This site on 5-formyltetrahydrofolate cyclo-ligase from Terasakiella poses a mixed chemical problem. Acidic side chains, small hydroxyl groups and an arginine lie among hydrophobic residues, spread over helix, loop and strand. A binder has to cover the greasy parts while compensating polar groups for the water they lose.

The target sequence: MLDLDDQKAQLRTKMLFKRKSISLSGQDVRLKETFFSTDLFTDYKKVAAYWPMAGELDVRALLHALSAEGRTCALPIVKKKHAPLVFLHWQTGDVLIKGAHGTQQPEPSVAELIPDLALVPLLGFDQKGGRLGFGGGYYDRTLEAYPQIKTIGVAFDEQEVDHIPMDVFDQKMDWILTPTRVIEIQEES

The starting binder, a 123-residue nanobody: QLQLVESGGGLVQAGGSLRLSCTASGFLLLMGWFRQGPGKEREFVASINRFGSITNYADSVKGRFTISRDNAKNTLYLQMNSLKSEDTAVYYCAATHTYYPEKVLSPSDFDYWGKGTRVTVSS

Computed backbone of the complex, before any changes:
Amino acid sequence: MLDLDDQKAQLRTKMLFKRKSISLSGQDVRLKETFFSTDLFTDYKKVAAYWPMAGELDVRALLHALSAEGRTCALPIVKKKHAPLVFLHWQTGDVLIKGAHGTQQPEPSVAELIPDLALVPLLGFDQKGGRLGFGGGYYDRTLEAYPQIKTIGVAFDEQEVDHIPMDVFDQKMDWILTPTRVIEIQEES
Amino acid sequence: QLQLVESGGGLVQAGGSLRLSCTASGFLLLMGWFRQGPGKEREFVASINRFGSITNYADSVKGRFTISRDNAKNTLYLQMNSLKSEDTAVYYCAATHTYYPEKVLSPSDFDYWGKGTRVTVSS
């Protein structure tokens, strides 16, 4: 019988292996097109995204399009271990530096902001808005600290599972965005 | 369970107008109207995205029907002008949580349905 941490670790291994077989061709452009095919996000002025690491769904076509439209964009940094993420202003053409865990980020002196919408990377998702992250808890702490931030879990369609193991500290997504669809996660009341 | 309740149907003369309403018990990503005429299959009429900025219409109703929504009231509307006898049908409100932008919409793409409201257009 596996406890919750063991269940998550096993699922992460499975999902990382599954991700290796996903075709990346054209997914970045299709993701952008799907995002802009809906009016769900037209009122969000300050949008945080992630800079993709190897194997992650590439949101850069979408991020550059948001910048070109004149929206305020931001990228996350880990400023303090075990604390919420800090979001730093970014626009097309800005220079990025190497950050924690091999990520790319704006220079730390760049202006901070609190976004109203965040694109969140994941390894797996379910129809109830559960997200399997990479284990650091940074997005969960961030959303706890800033519950006003609305979230889009960014995923390949193949990353859907029937159930994501969730503990009390895990934060649900408001939407899921894949190259082919948008899913609105329903609130439980 | 999400609930959809239509109202506003009735008897109207050709060339006249009616406004249908659909009250929903929650937020819905994509909403629409379908209709089923006598002896016919249920067919798409119009759809509207969550905030009302993207709408689509069947060719048979373009320019005569207008779909809108009031998110403060969780209410979907269909304004039907220049009604024709061919518009006689039971009109159904429909909704779904998932939007596939590349798909042509059909009844199977919608998860929630109202009971329908009858519109009869007399000559």

All structures and outcomes here come from computation, not from experiment. Numbering runs sequentially along each chain rather than by an antibody scheme, and residues belong to the nanobody unless marked as the target's.

## Trial 1: L28Y+R50H

The modeled complex suggests that L28Y+R50H, versus the starting design, greatly loosens binding. L28 only grazes target E184, whereas R50 forms a salt bridge with that glutamate and rests against target L40. The variant cannot be placed reliably, so its contacts are unknown. A shorter, mostly neutral histidine probably cannot keep the salt bridge, though the two edits are not separated here.

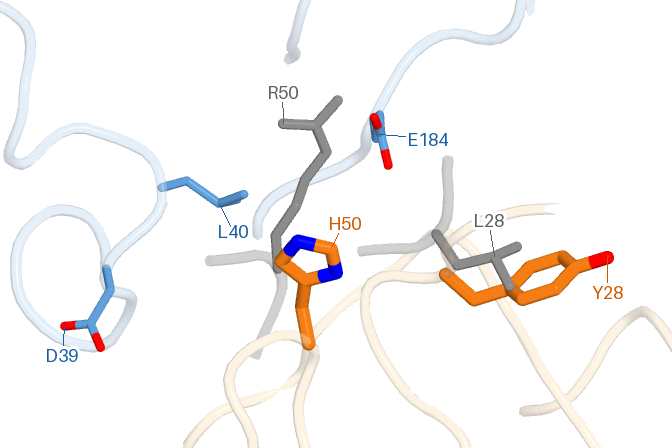
R50H and L28Y near target D39, L40 and E184, with old side chains gray, new ones orange and target residues blue. These views use one predicted model apiece and draw its polar contacts as dashes; the description keeps to bonds found in a majority of the models.

## Trial 2: L29R

L29R: a far worse binder, by prediction. L29 lies against target L40 and makes a backbone hydrogen bond to target E184. With arginine, no dependable pose emerges. The likely trouble is putting a long, charged side chain where two leucines met.

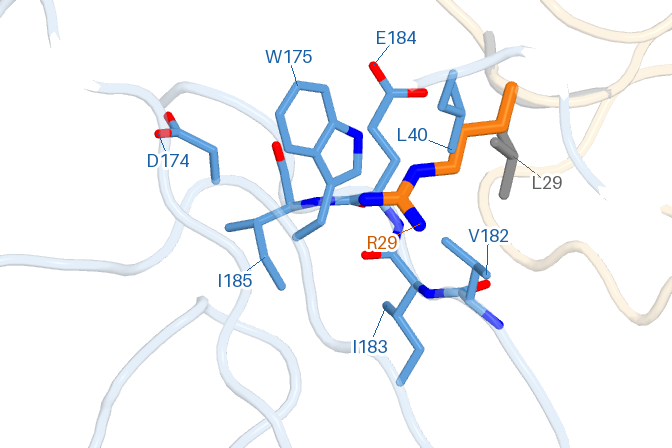
L29R overlaid on the starting pose, with target residues including L40, V182 and E184.

## Trial 3: I54T

The predicted verdict on I54T is a loss. I54 only brushes target S37 and T38, and the threonine variant's placement is uncertain. Threonine is smaller and more polar, but such light contacts do not really explain the drop.

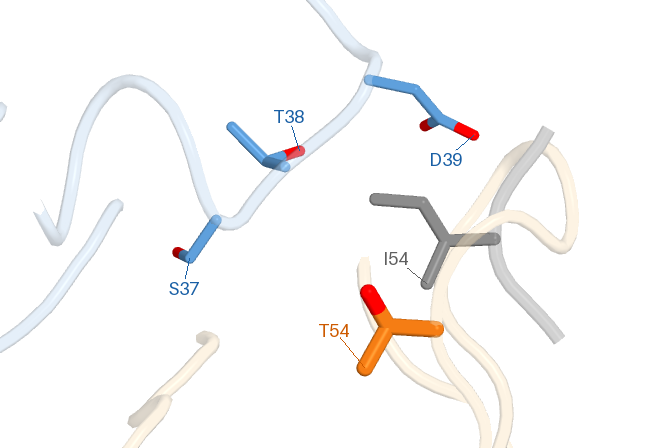
I54T beside target S37, T38 and D39.

## Trial 4: T98S

For the T98S variant, the computed strength of binding shrinks sharply. T98 sits against target R181, while the serine version yields no trustworthy complex. Only a methyl group is removed, which suggests that it matters, either for packing or because threonine's branching steadies the loop.

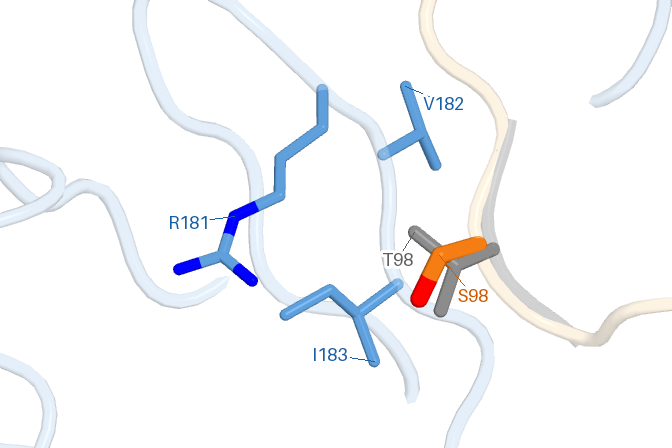
T98S with target R181, V182 and I183.

## Trial 5: F51L+H97N

Applied to the running best, F51L+H97N is predicted to disfavor binding. F51 covers target D39 and L40, with a backbone hydrogen bond to the aspartate. H97 pairs backbone to backbone with target E184 and leans on target Q186. Both edits replace rings with smaller groups and may cost contact surface, but the new pose is unresolved and neither can be blamed alone.

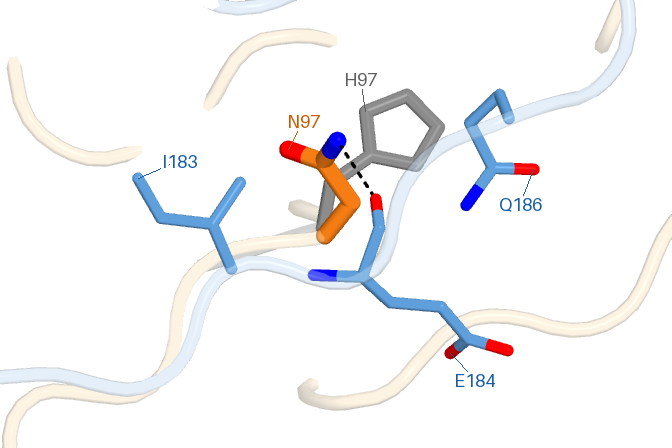
H97N near target I183, E184 and Q186.

## Trial 6: R50Y

Modeling suggests that R50Y loosens binding considerably. The variant has no convincing placement, and tyrosine lacks the charge that R50 pairs with target E184. Since this edit stands alone, it supports the inference that the salt bridge matters and that a large neutral ring is no substitute.

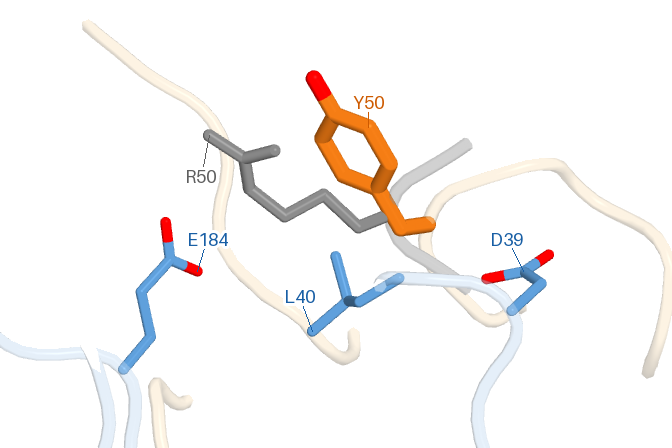
R50Y with target D39, L40 and E184.

## Trial 7: L28F

L28F: essentially no change in predicted binding, so the starting design remains the running best. Leucine and phenylalanine both just skim target E184. That an aromatic ring is tolerated here points toward R50H as the main problem in trial 1, although tyrosine itself is not tested alone at position 28.

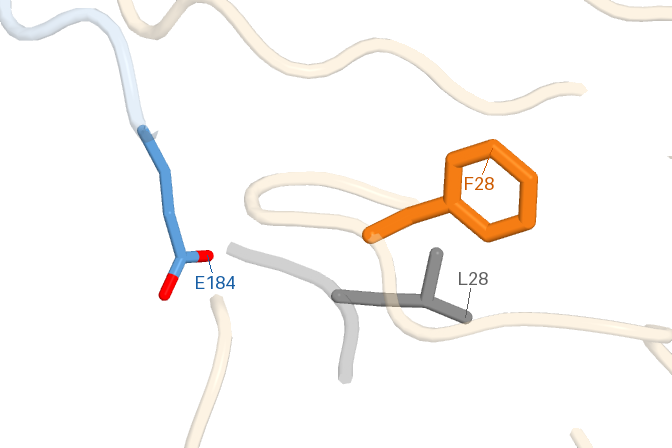
L28F near target E184.

## Trial 8: Y100D+P101H

For Y100D+P101H, the computed verdict is a large loss. Y100 lies against target R181 and P101 against the target's helix at T34 and S37, but the replacements cannot be located with confidence. Aspartate might seem a natural partner for arginine, yet it gives up tyrosine's reach and broad face. Histidine may also fit poorly against the helix, so the cause could be either edit or both.

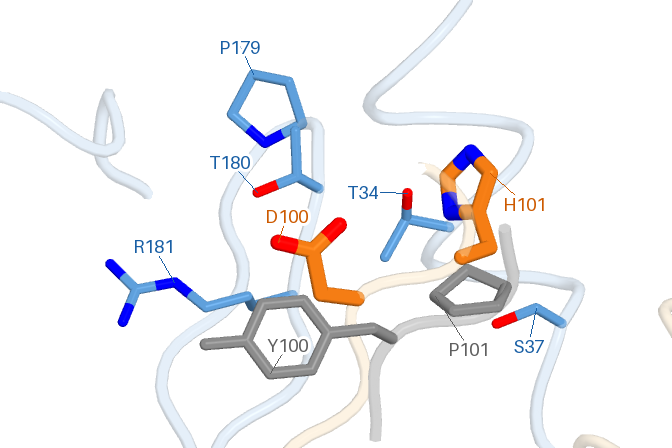
Y100D and P101H with target residues including T34, S37 and R181.

## Trial 9: L29I+P101N

For the L29I+P101N variant, the predicted strength of binding grows, and it becomes the running best. I29 keeps leucine's contact with target L40 and its backbone hydrogen bond to target E184, and adds packing against target V182 and E184.

N101 still touches target T34 and S37, but now hydrogen bonds to that threonine and pairs its backbone with that of target T180. Unlike proline, asparagine has a backbone NH and a side-chain amide, which plausibly suit this polar patch. Nearby, Y99 gains a hydrogen bond to the backbone of target S37 and contact with target T38. The credit belongs to the pair of edits.

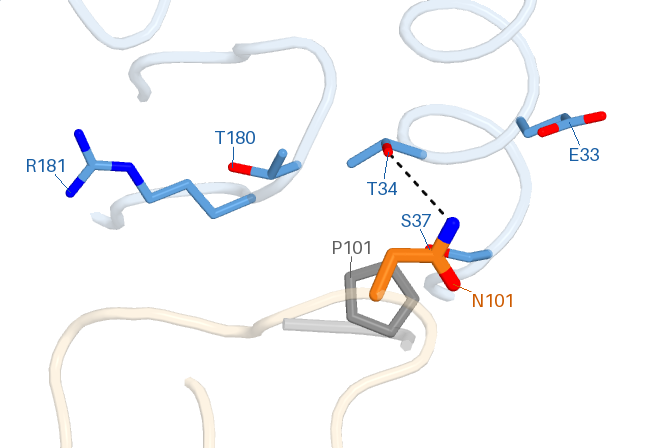
P101N among target E33, T34, S37, T180 and R181.

## Trial 10: T98W

Applied to the new running best, T98W is expected to disfavor binding strongly. Threonine's contact with target R181 gives way to a complex too uncertain to read. With both serine and tryptophan faring badly, this position seems to need something close to threonine's size and shape.

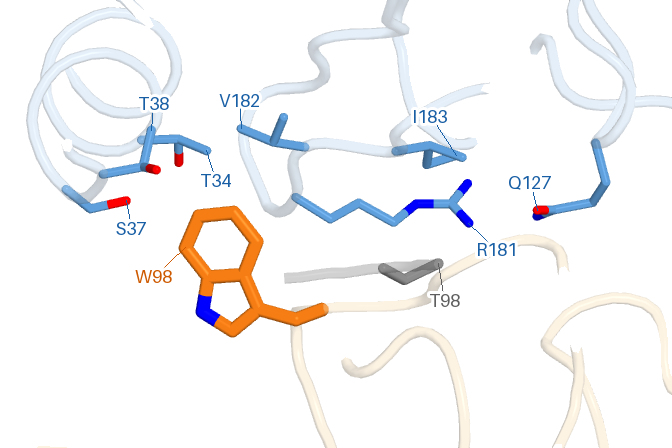
T98W with target residues including R181, V182 and I183.

## Trial 11: F27N

The modeled complex suggests that F27N leaves binding about the same, and the edit is not carried forward. Neither side chain touches the target consistently. Elsewhere, I29's backbone hydrogen bond to target E184 and N49's hydrogen bond to target D39 drop out, apparently at little cost.

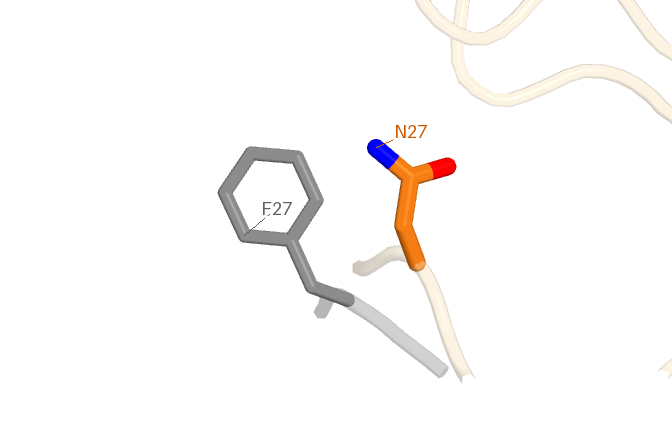
F27N, with no target residue close enough to draw.

## Trial 12: L28P

L28P: a better binder in the model, and the new running best. Leucine's faint touch on target E184 disappears, and proline makes no lasting contact. I29's backbone hydrogen bond to target E184 and Y99's packing against target T38 are also lost, so the contacts do not explain the gain. Proline may hold the loop in a useful shape, but that is conjecture.

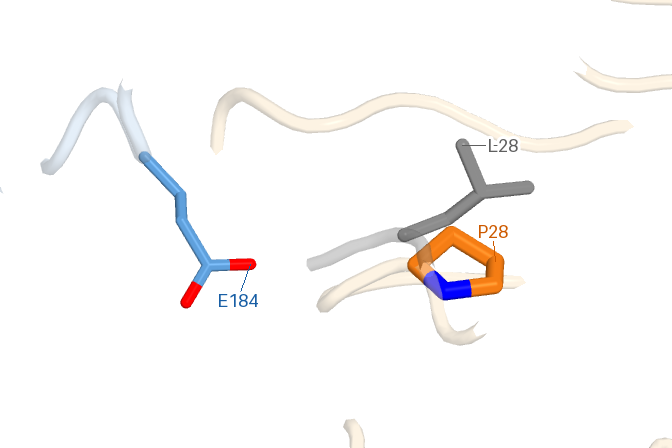
L28P near target E184.

## Trial 13: F51P

The predicted verdict on F51P is a gain, and the edit joins the running best. Proline still lies against target D39 and L40, though the backbone hydrogen bond to the aspartate is gone. An aromatic ring thus appears dispensable here. A compact, rigid residue may provide enough packing while restraining the loop.

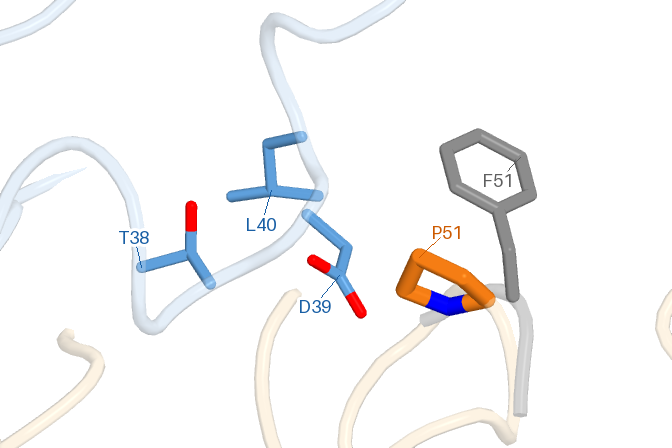
F51P beside target T38, D39 and L40.

## Trial 14: R50Y+Y99P

For the R50Y+Y99P variant, modeled binding strength falls steeply, and no reliable pose remains. R50Y again removes the charge facing target E184. Y99 rests on target S37 and T38, hydrogen bonds to that serine's backbone, and pairs backbone to backbone with target V182. Proline lacks both the phenol and the backbone NH, so it could disrupt these contacts, but R50Y is already very costly alone and may account for the result.

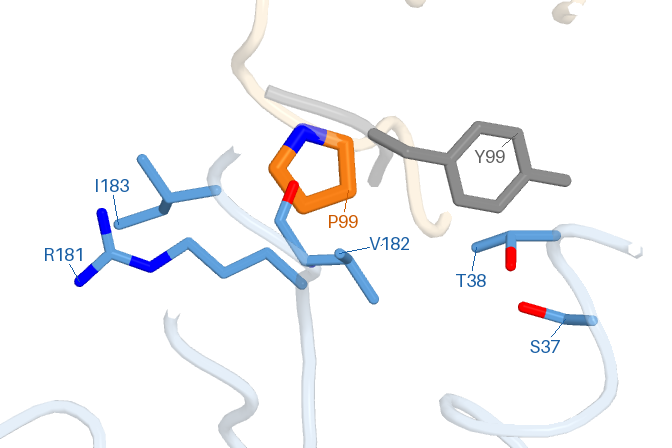
Y99P overlaid on the running best's pose, with target residues including S37, T38 and V182.

## Trial 15: I29V

Applied to the running best, I29V disfavors binding in the model. Both residues touch target L40, so the contact partner does not change. Valine is one carbon smaller and presumably fills the space less completely.

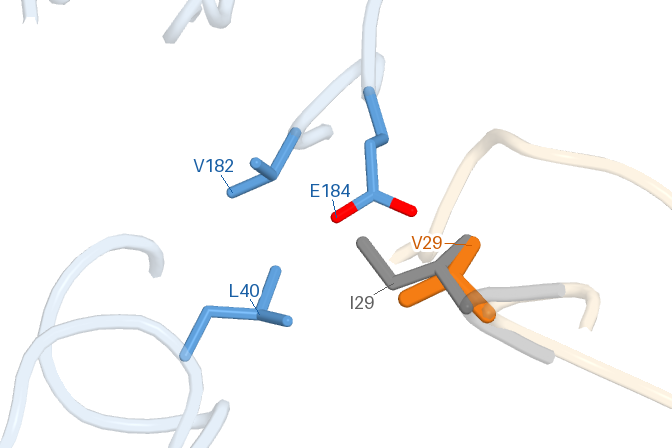
I29V with target L40, V182 and E184.

## What this target wants

The best design in the series carries L28P+L29I+F51P+P101N. It is predicted to bind far better than the start, with moderate confidence in the modeled interface.

Its sequence: QLQLVESGGGLVQAGGSLRLSCTASGFPILMGWFRQGPGKEREFVASINRPGSITNYADSVKGRFTISRDNAKNTLYLQMNSLKSEDTAVYYCAATHTYYNEKVLSPSDFDYWGKGTRVTVSS

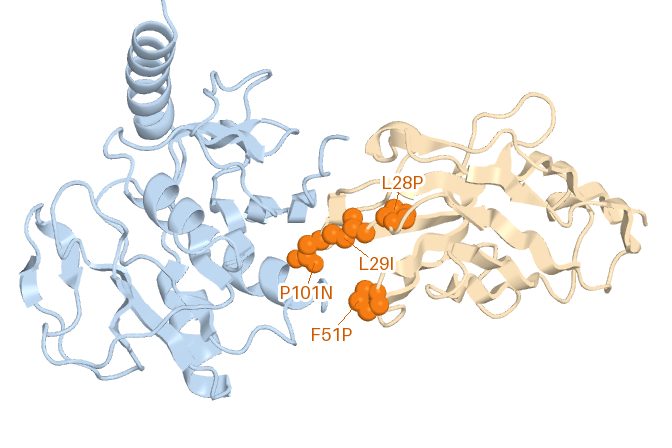
The whole final complex, with the target pale blue, the binder pale orange and side chains that differ from the start as orange spheres.

The predictions favor a binder whose backbone pairs with the target's strand and adjoining loop, through H97, Y99 and N101 to target E184, V182 and T180, respectively. Along that stretch, they favor threonine at 98 against target R181. The best design also keeps Y99 over target S37 and T38, Y100 against target R181 and an amide at 101 for target T34, though these positions are varied only in paired edits.

Around target L40 and E184, the models prefer an aliphatic residue larger than valine at 29 and arginine at 50. They also favor proline at 28 and 51, and isoleucine over threonine at 54. N49 and S53 supply hydrogen bonds to the target's loop at T38 and D39, but are never varied.

The predictions argue against arginine at 29, a neutral ring at 50, and shrinking or greatly enlarging residue 98. Positions 27 and 28, which hardly meet the target, appear to leave the most room for variation.